# Designing an antibody against an Actinomadura GAF domain-containing protein

The target, a GAF domain-containing protein from Actinomadura: MQRICERTIVAIDGGEPGDGRVPGLPAGPASDHLPTETRRRLASAAGKLSRALRSMAALSAADGAALMLANEANGLHAVGGSTAEGLELEYAQEFERAGPARESVAADQPVAVNDLADGAGPAYAQLARRAAPVRAVLSVPVRLDGTVIGALDFYRRTPGTWTDEQIALGEHLAGTAADLVVRLAAHPRAHDHGLP

The starting antibody Fv: VH: EVQLVESGGGLVQPGGSLKLSCAASGFTFKHNNVHWVRQASGKGLEWVGRIKSKSSGYATAYAASMRGRLTISRDDSKNTAFLQMNSLKSDDTAMYYCVILLPSPRMQWGQGTLVTVSS VL: DIVMTQSPLSLSVTPGEPASISCRSSQSLPNYRYFVYLEWYLQKPGQSPQPLIYLVSYLDSGVPDRFSGSGSGTDFTLKIIRVEAEDAGTYYCMQILQGILTFGQGTRLEIK

Residues are numbered sequentially along each chain. The site centred on target residues E103 to Q109, where a helix runs into a loop. The heavy chain also reached R143, D164, I167 and E171, while the light chain met E72, P122 and A123.

All structures and all verdicts on binding came from computation, not experiment. Each trial was compared with the parent sequence, the best design up to that point.

## CDR-L1 and CDR-H2 beside the target's arginines

Trial 1 made light-chain Y34→D, which on its own appeared binding-neutral in the prediction. The CDR-L1 tyrosine had only grazed target G75, whereas aspartate formed a salt bridge with target R97. That gain may have been offset elsewhere, since light-chain Y54 lost its hydrogen bond to the target's A120 backbone.

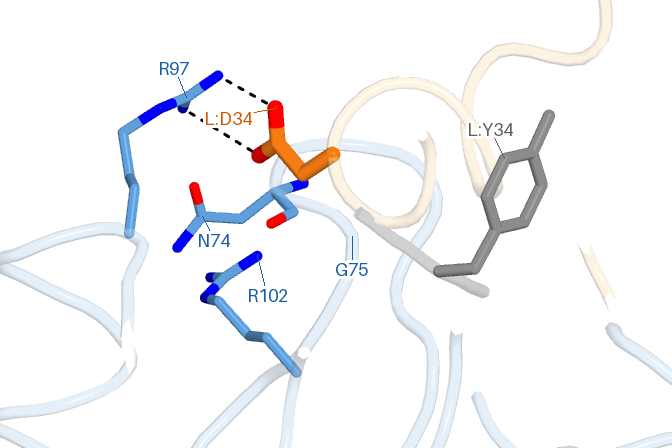
Light-chain Y34→D near target G75 and R97, with the old binder laid onto the new pose (old side chain gray, new orange, target blue). Dashes in these pictures mark polar contacts in a single prediction; the text goes by what most predictions agree on, which may be fewer bonds.

After light-chain Y34→G in trial 2, the binder was predicted to bind as before. Glycine merely brushed target R97 and R102. With neither ring nor charge required, this side chain seemed to contribute little.

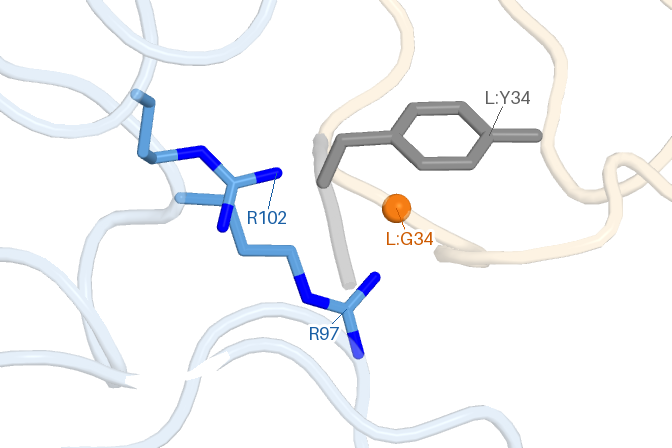
Light-chain Y34→G near target R97 and R102, with the old binder laid onto the new pose.

Introduced in trial 3, heavy-chain S56→D conserved the modelled affinity. This CDR-H2 position traded a hydrogen bond to target R143 for a salt bridge. However, the aspartate also lay near target E171, so repulsion plausibly cancelled the attraction. The light-chain Y54 bond was again lost.

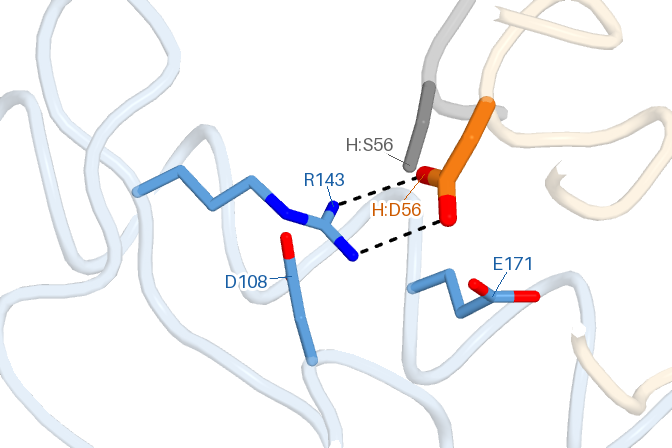
Heavy-chain S56→D with target D108, R143 and E171.

## The light chain along A106 and P122

In trial 4, light-chain G99→N alone was predicted to disfavor binding strongly. The CDR-L3 glycine had made a backbone-to-backbone hydrogen bond with target A106. Asparagine lost it and only skimmed A106 to D108. The antibody shifted, and new heavy-chain packing on target Q109 to V111 did not compensate. Such a close backbone approach probably leaves little room for a side chain.

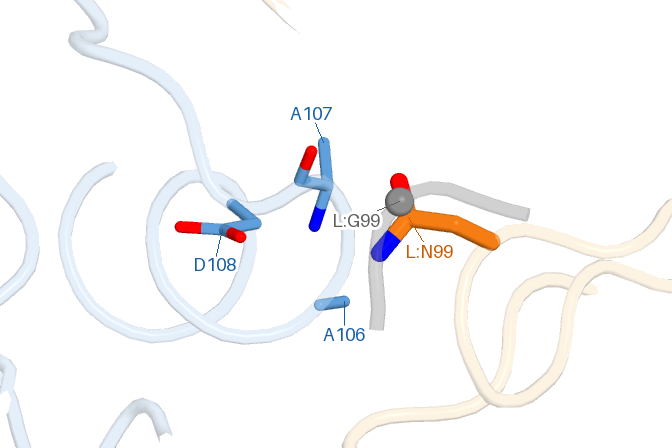
Light-chain G99→N beside target A106, A107 and D108.

After light-chain Y32→Q and L97→I in trial 5, predicted binding was about the same. Position 32 in CDR-L1 gave up a faint contact with target T147, and position 97 in CDR-L3 remained at the fringe of target A106. Both seemed peripheral.

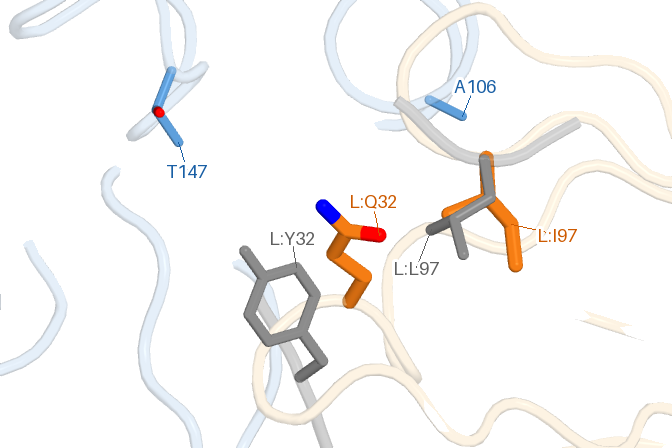
Light-chain Y32→Q and L97→I with target A106 and T147.

Introduced together in trial 6, light-chain Y58→L and L97→I compromised the computed affinity. Y58 in CDR-L2 had rested against target P122 and A123, a natural match for a flat ring, but neither new residue held a steady contact. Since L97→I had been tolerated in trial 5, the lost ring packing was the likelier cause, although it was not tested alone.

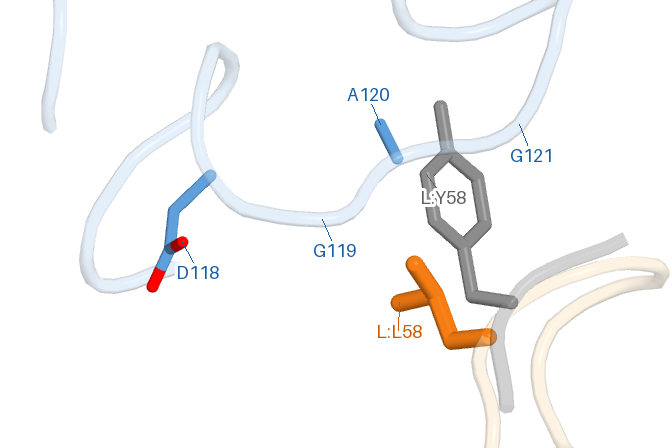
Light-chain Y58→L near target D118 to G121, with the old binder laid onto the new pose.

## Around the rim of the site

Trial 7 combined heavy-chain S56→Q with light-chain N31→Y, and the pair appeared to favor binding in the model. Glutamine kept the hydrogen bond to target R143 and added packing against it, without placing a negative charge near E171. In CDR-L1, asparagine had lain against target E72, while the larger tyrosine reached target Q2. Either could have supplied the gain, which came despite the loss of heavy-chain K52 packing on target D108 and of the light-chain Y54 bond. Both mutations entered the parent sequence.

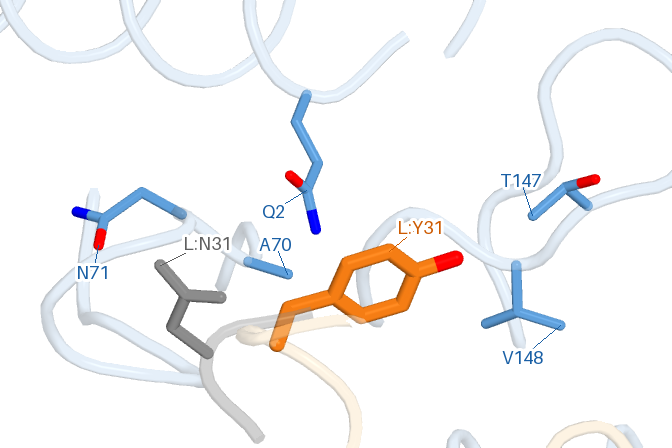
Light-chain N31→Y near target Q2, A70 and N71, with the old binder laid onto the new pose.

After light-chain L55→I in trial 8, the binder was expected to bind as before. Both isomers made only glancing contact from CDR-L2 to target E103 and A123, so moving the branch point probably mattered little.

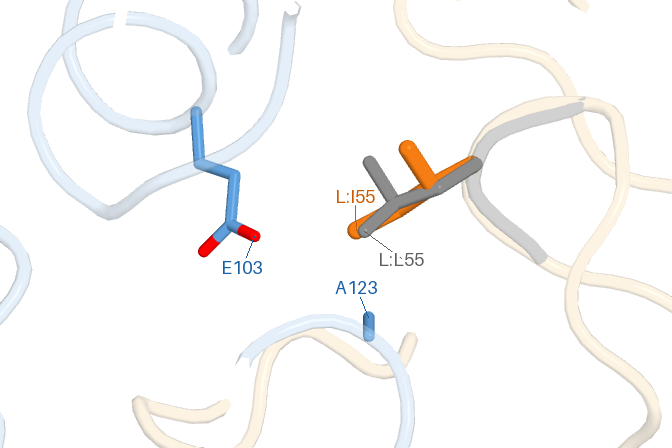
Light-chain L55→I with target E103 and A123.

Introduced in trial 9, heavy-chain S55→A preserved the predicted affinity. Alanine replaced the CDR-H2 serine's hydrogen bond to target E171 with simple packing. Neighbouring heavy-chain Q56 took over the bond, which may have covered the loss.

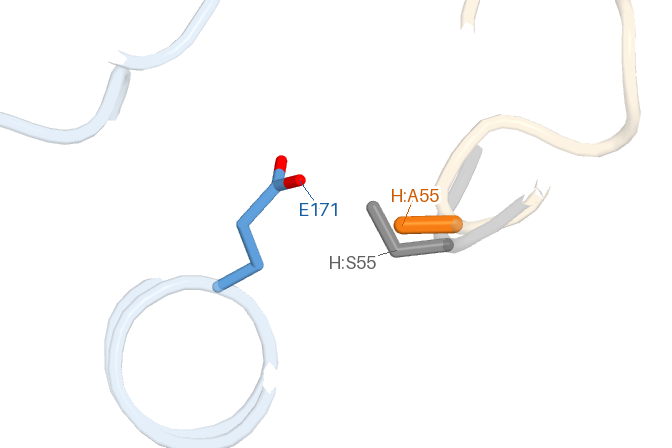
Heavy-chain S55→A beside target E171.

## CDR-H2 and CDR-L3 near the central loop

Taken together in trial 10, heavy-chain R50→N and light-chain G99→M were predicted to disfavor binding heavily. No reliable complex emerged, so the new contacts could not be read. R50 in CDR-H2 had made no lasting target contact, whereas G99 had bonded to the target's A106 backbone. Crowding at position 99 would agree with trial 4, but a structural role for R50 could not be excluded.

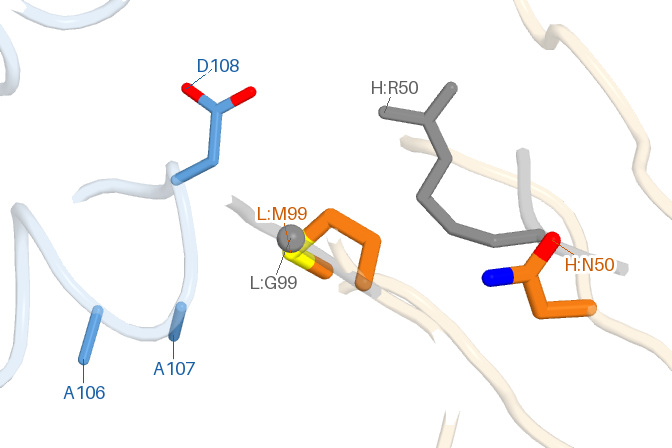
Light-chain G99→M and heavy-chain R50→N with target A106, A107 and D108.

## The outer contacts at D164 and the amino terminus

After heavy-chain K30→A in trial 11, computed binding barely changed. The CDR-H1 lysine's packing and salt bridge with target D164 disappeared, while heavy-chain H31 gained contact with target A168. Salt bridges at an interface's edge compete with water, which may explain why this one was dispensable.

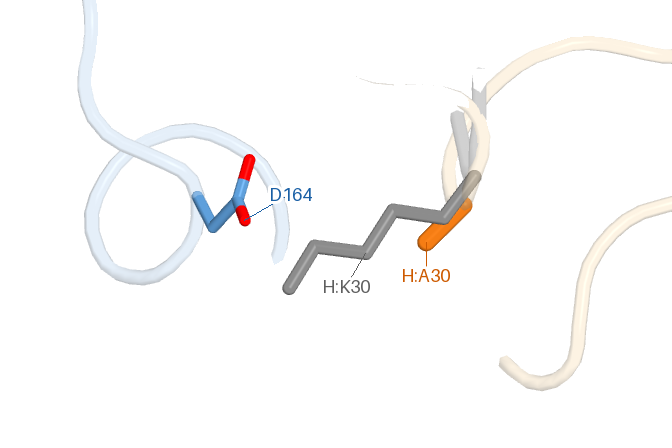
Heavy-chain K30→A beside target D164.

Introduced together in trial 12, light-chain Y31→W and Y58→M left the modelled affinity essentially intact. Tryptophan extended the packing from target Q2 to M1, A70 and E72. Methionine, unlike the earlier leucine, stayed against target P122 and A123, perhaps through its longer reach. Opposing effects of the two mutations remained possible.

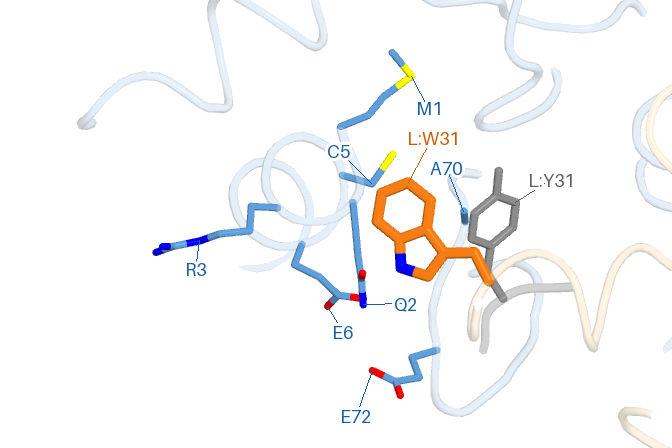
Light-chain Y31→W with target M1, Q2, A70 and E72.

## CDR-H3 and CDR-L1 around R102 and E103

Taken on its own in trial 13, heavy-chain S104→G appeared to favor binding in the prediction. The CDR-H3 serine had hydrogen-bonded to the target's G119 backbone. Glycine instead used its own backbone to bond with target E103 and Y124, although heavy-chain P105 stopped packing on Y124. Glycine's small size and flexibility may have let the loop settle more favorably. This mutation joined the parent sequence.

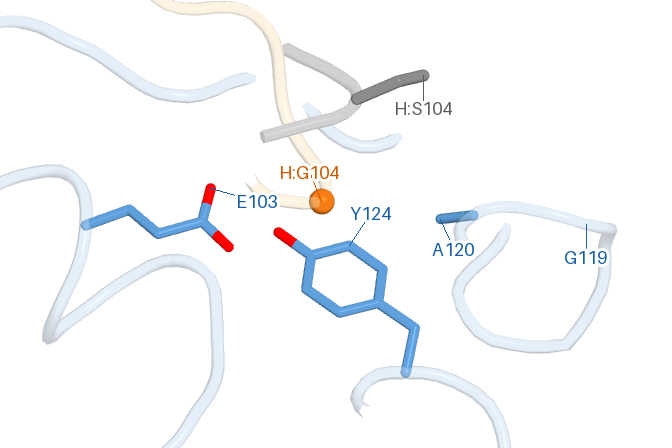
Heavy-chain S104→G with target E103, G119 and Y124.

After heavy-chain P105→Y and light-chain I96→L in trial 14, the binder was expected to bind much as before. Proline had packed on target E103. Tyrosine also covered target A98, A123 and Y124 and hydrogen-bonded to target E103 and the target's G99 backbone. Leucine in CDR-L3 retained the packing on target A106 and A107. Heavy-chain G104 lost its bond to Y124, possibly offsetting the gains.

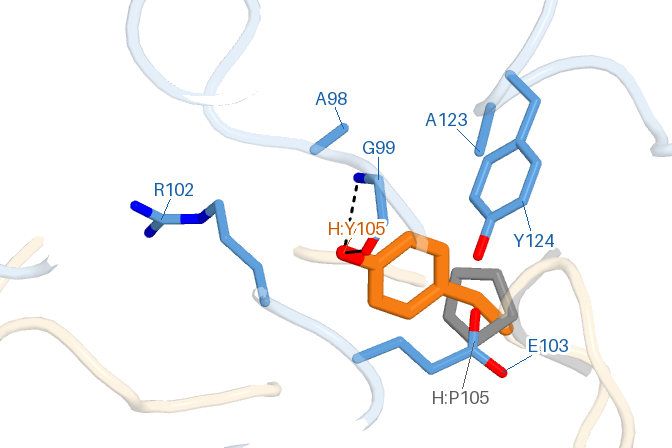
Heavy-chain P105→Y with target A98, G99, E103, A123 and Y124.

Introduced into the updated parent sequence in trial 15, light-chain Y34→D again conserved the predicted affinity. Tyrosine had by then packed on target N74 and G75, with a backbone hydrogen bond to target R102. Aspartate gave up the packing but bonded through its backbone to both R97 and R102, again suggesting that the side chain mattered little.

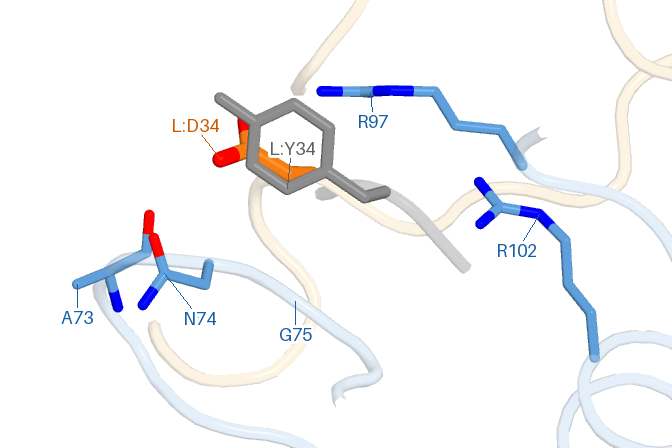
Light-chain Y34→D with target N74, G75, R97 and R102.

## What the target wants from a binder

The best design came from trial 13 and carried heavy-chain S56→Q and S104→G with light-chain N31→Y. It was predicted to bind far better than the starting antibody, with a confidently modelled interface.

Its sequence: VH: EVQLVESGGGLVQPGGSLKLSCAASGFTFKHNNVHWVRQASGKGLEWVGRIKSKSQGYATAYAASMRGRLTISRDDSKNTAFLQMNSLKSDDTAMYYCVILLPGPRMQWGQGTLVTVSS VL: DIVMTQSPLSLSVTPGEPASISCRSSQSLPYYRYFVYLEWYLQKPGQSPQPLIYLVSYLDSGVPDRFSGSGSGTDFTLKIIRVEAEDAGTYYCMQILQGILTFGQGTRLEIK

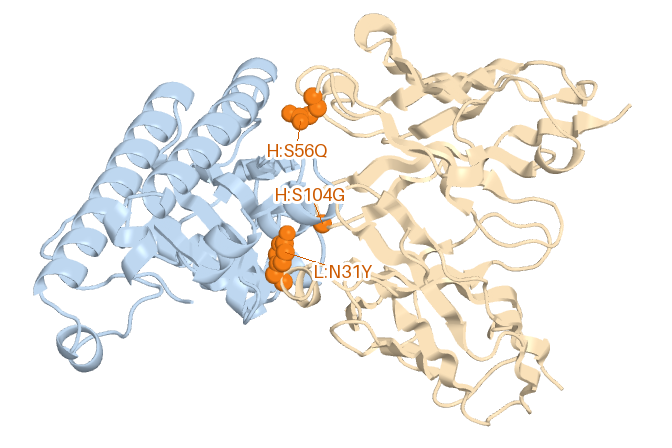
The final complex, with the target pale blue, the binder pale orange and the side chains that differ from the start as orange spheres.

The predictions favor close backbone contact at the centre of the site, with glycine at light-chain 99 against target A106 and at heavy-chain 104 against target E103 and Y124. Heavy-chain N33 and L101 and light-chain Q98 also hydrogen-bonded to the A106 to Q109 stretch, and heavy-chain K52 paired with D108, although none of these four was varied.

Around that core, the models favor a neutral, polar glutamine at heavy-chain 56 beside target R143, together with an aromatic ring at light-chain 31 against target Q2 and A70 to E72. Light-chain 58 appears to need a side chain that reaches P122 and A123, as tyrosine and methionine did.

The predictions argue against bulk at light-chain 99 and probably against leucine at light-chain 58. They offer little reason to chase peripheral salt bridges, since adding one at light-chain 34 or heavy-chain 56, or removing one at heavy-chain 30, left computed binding about the same.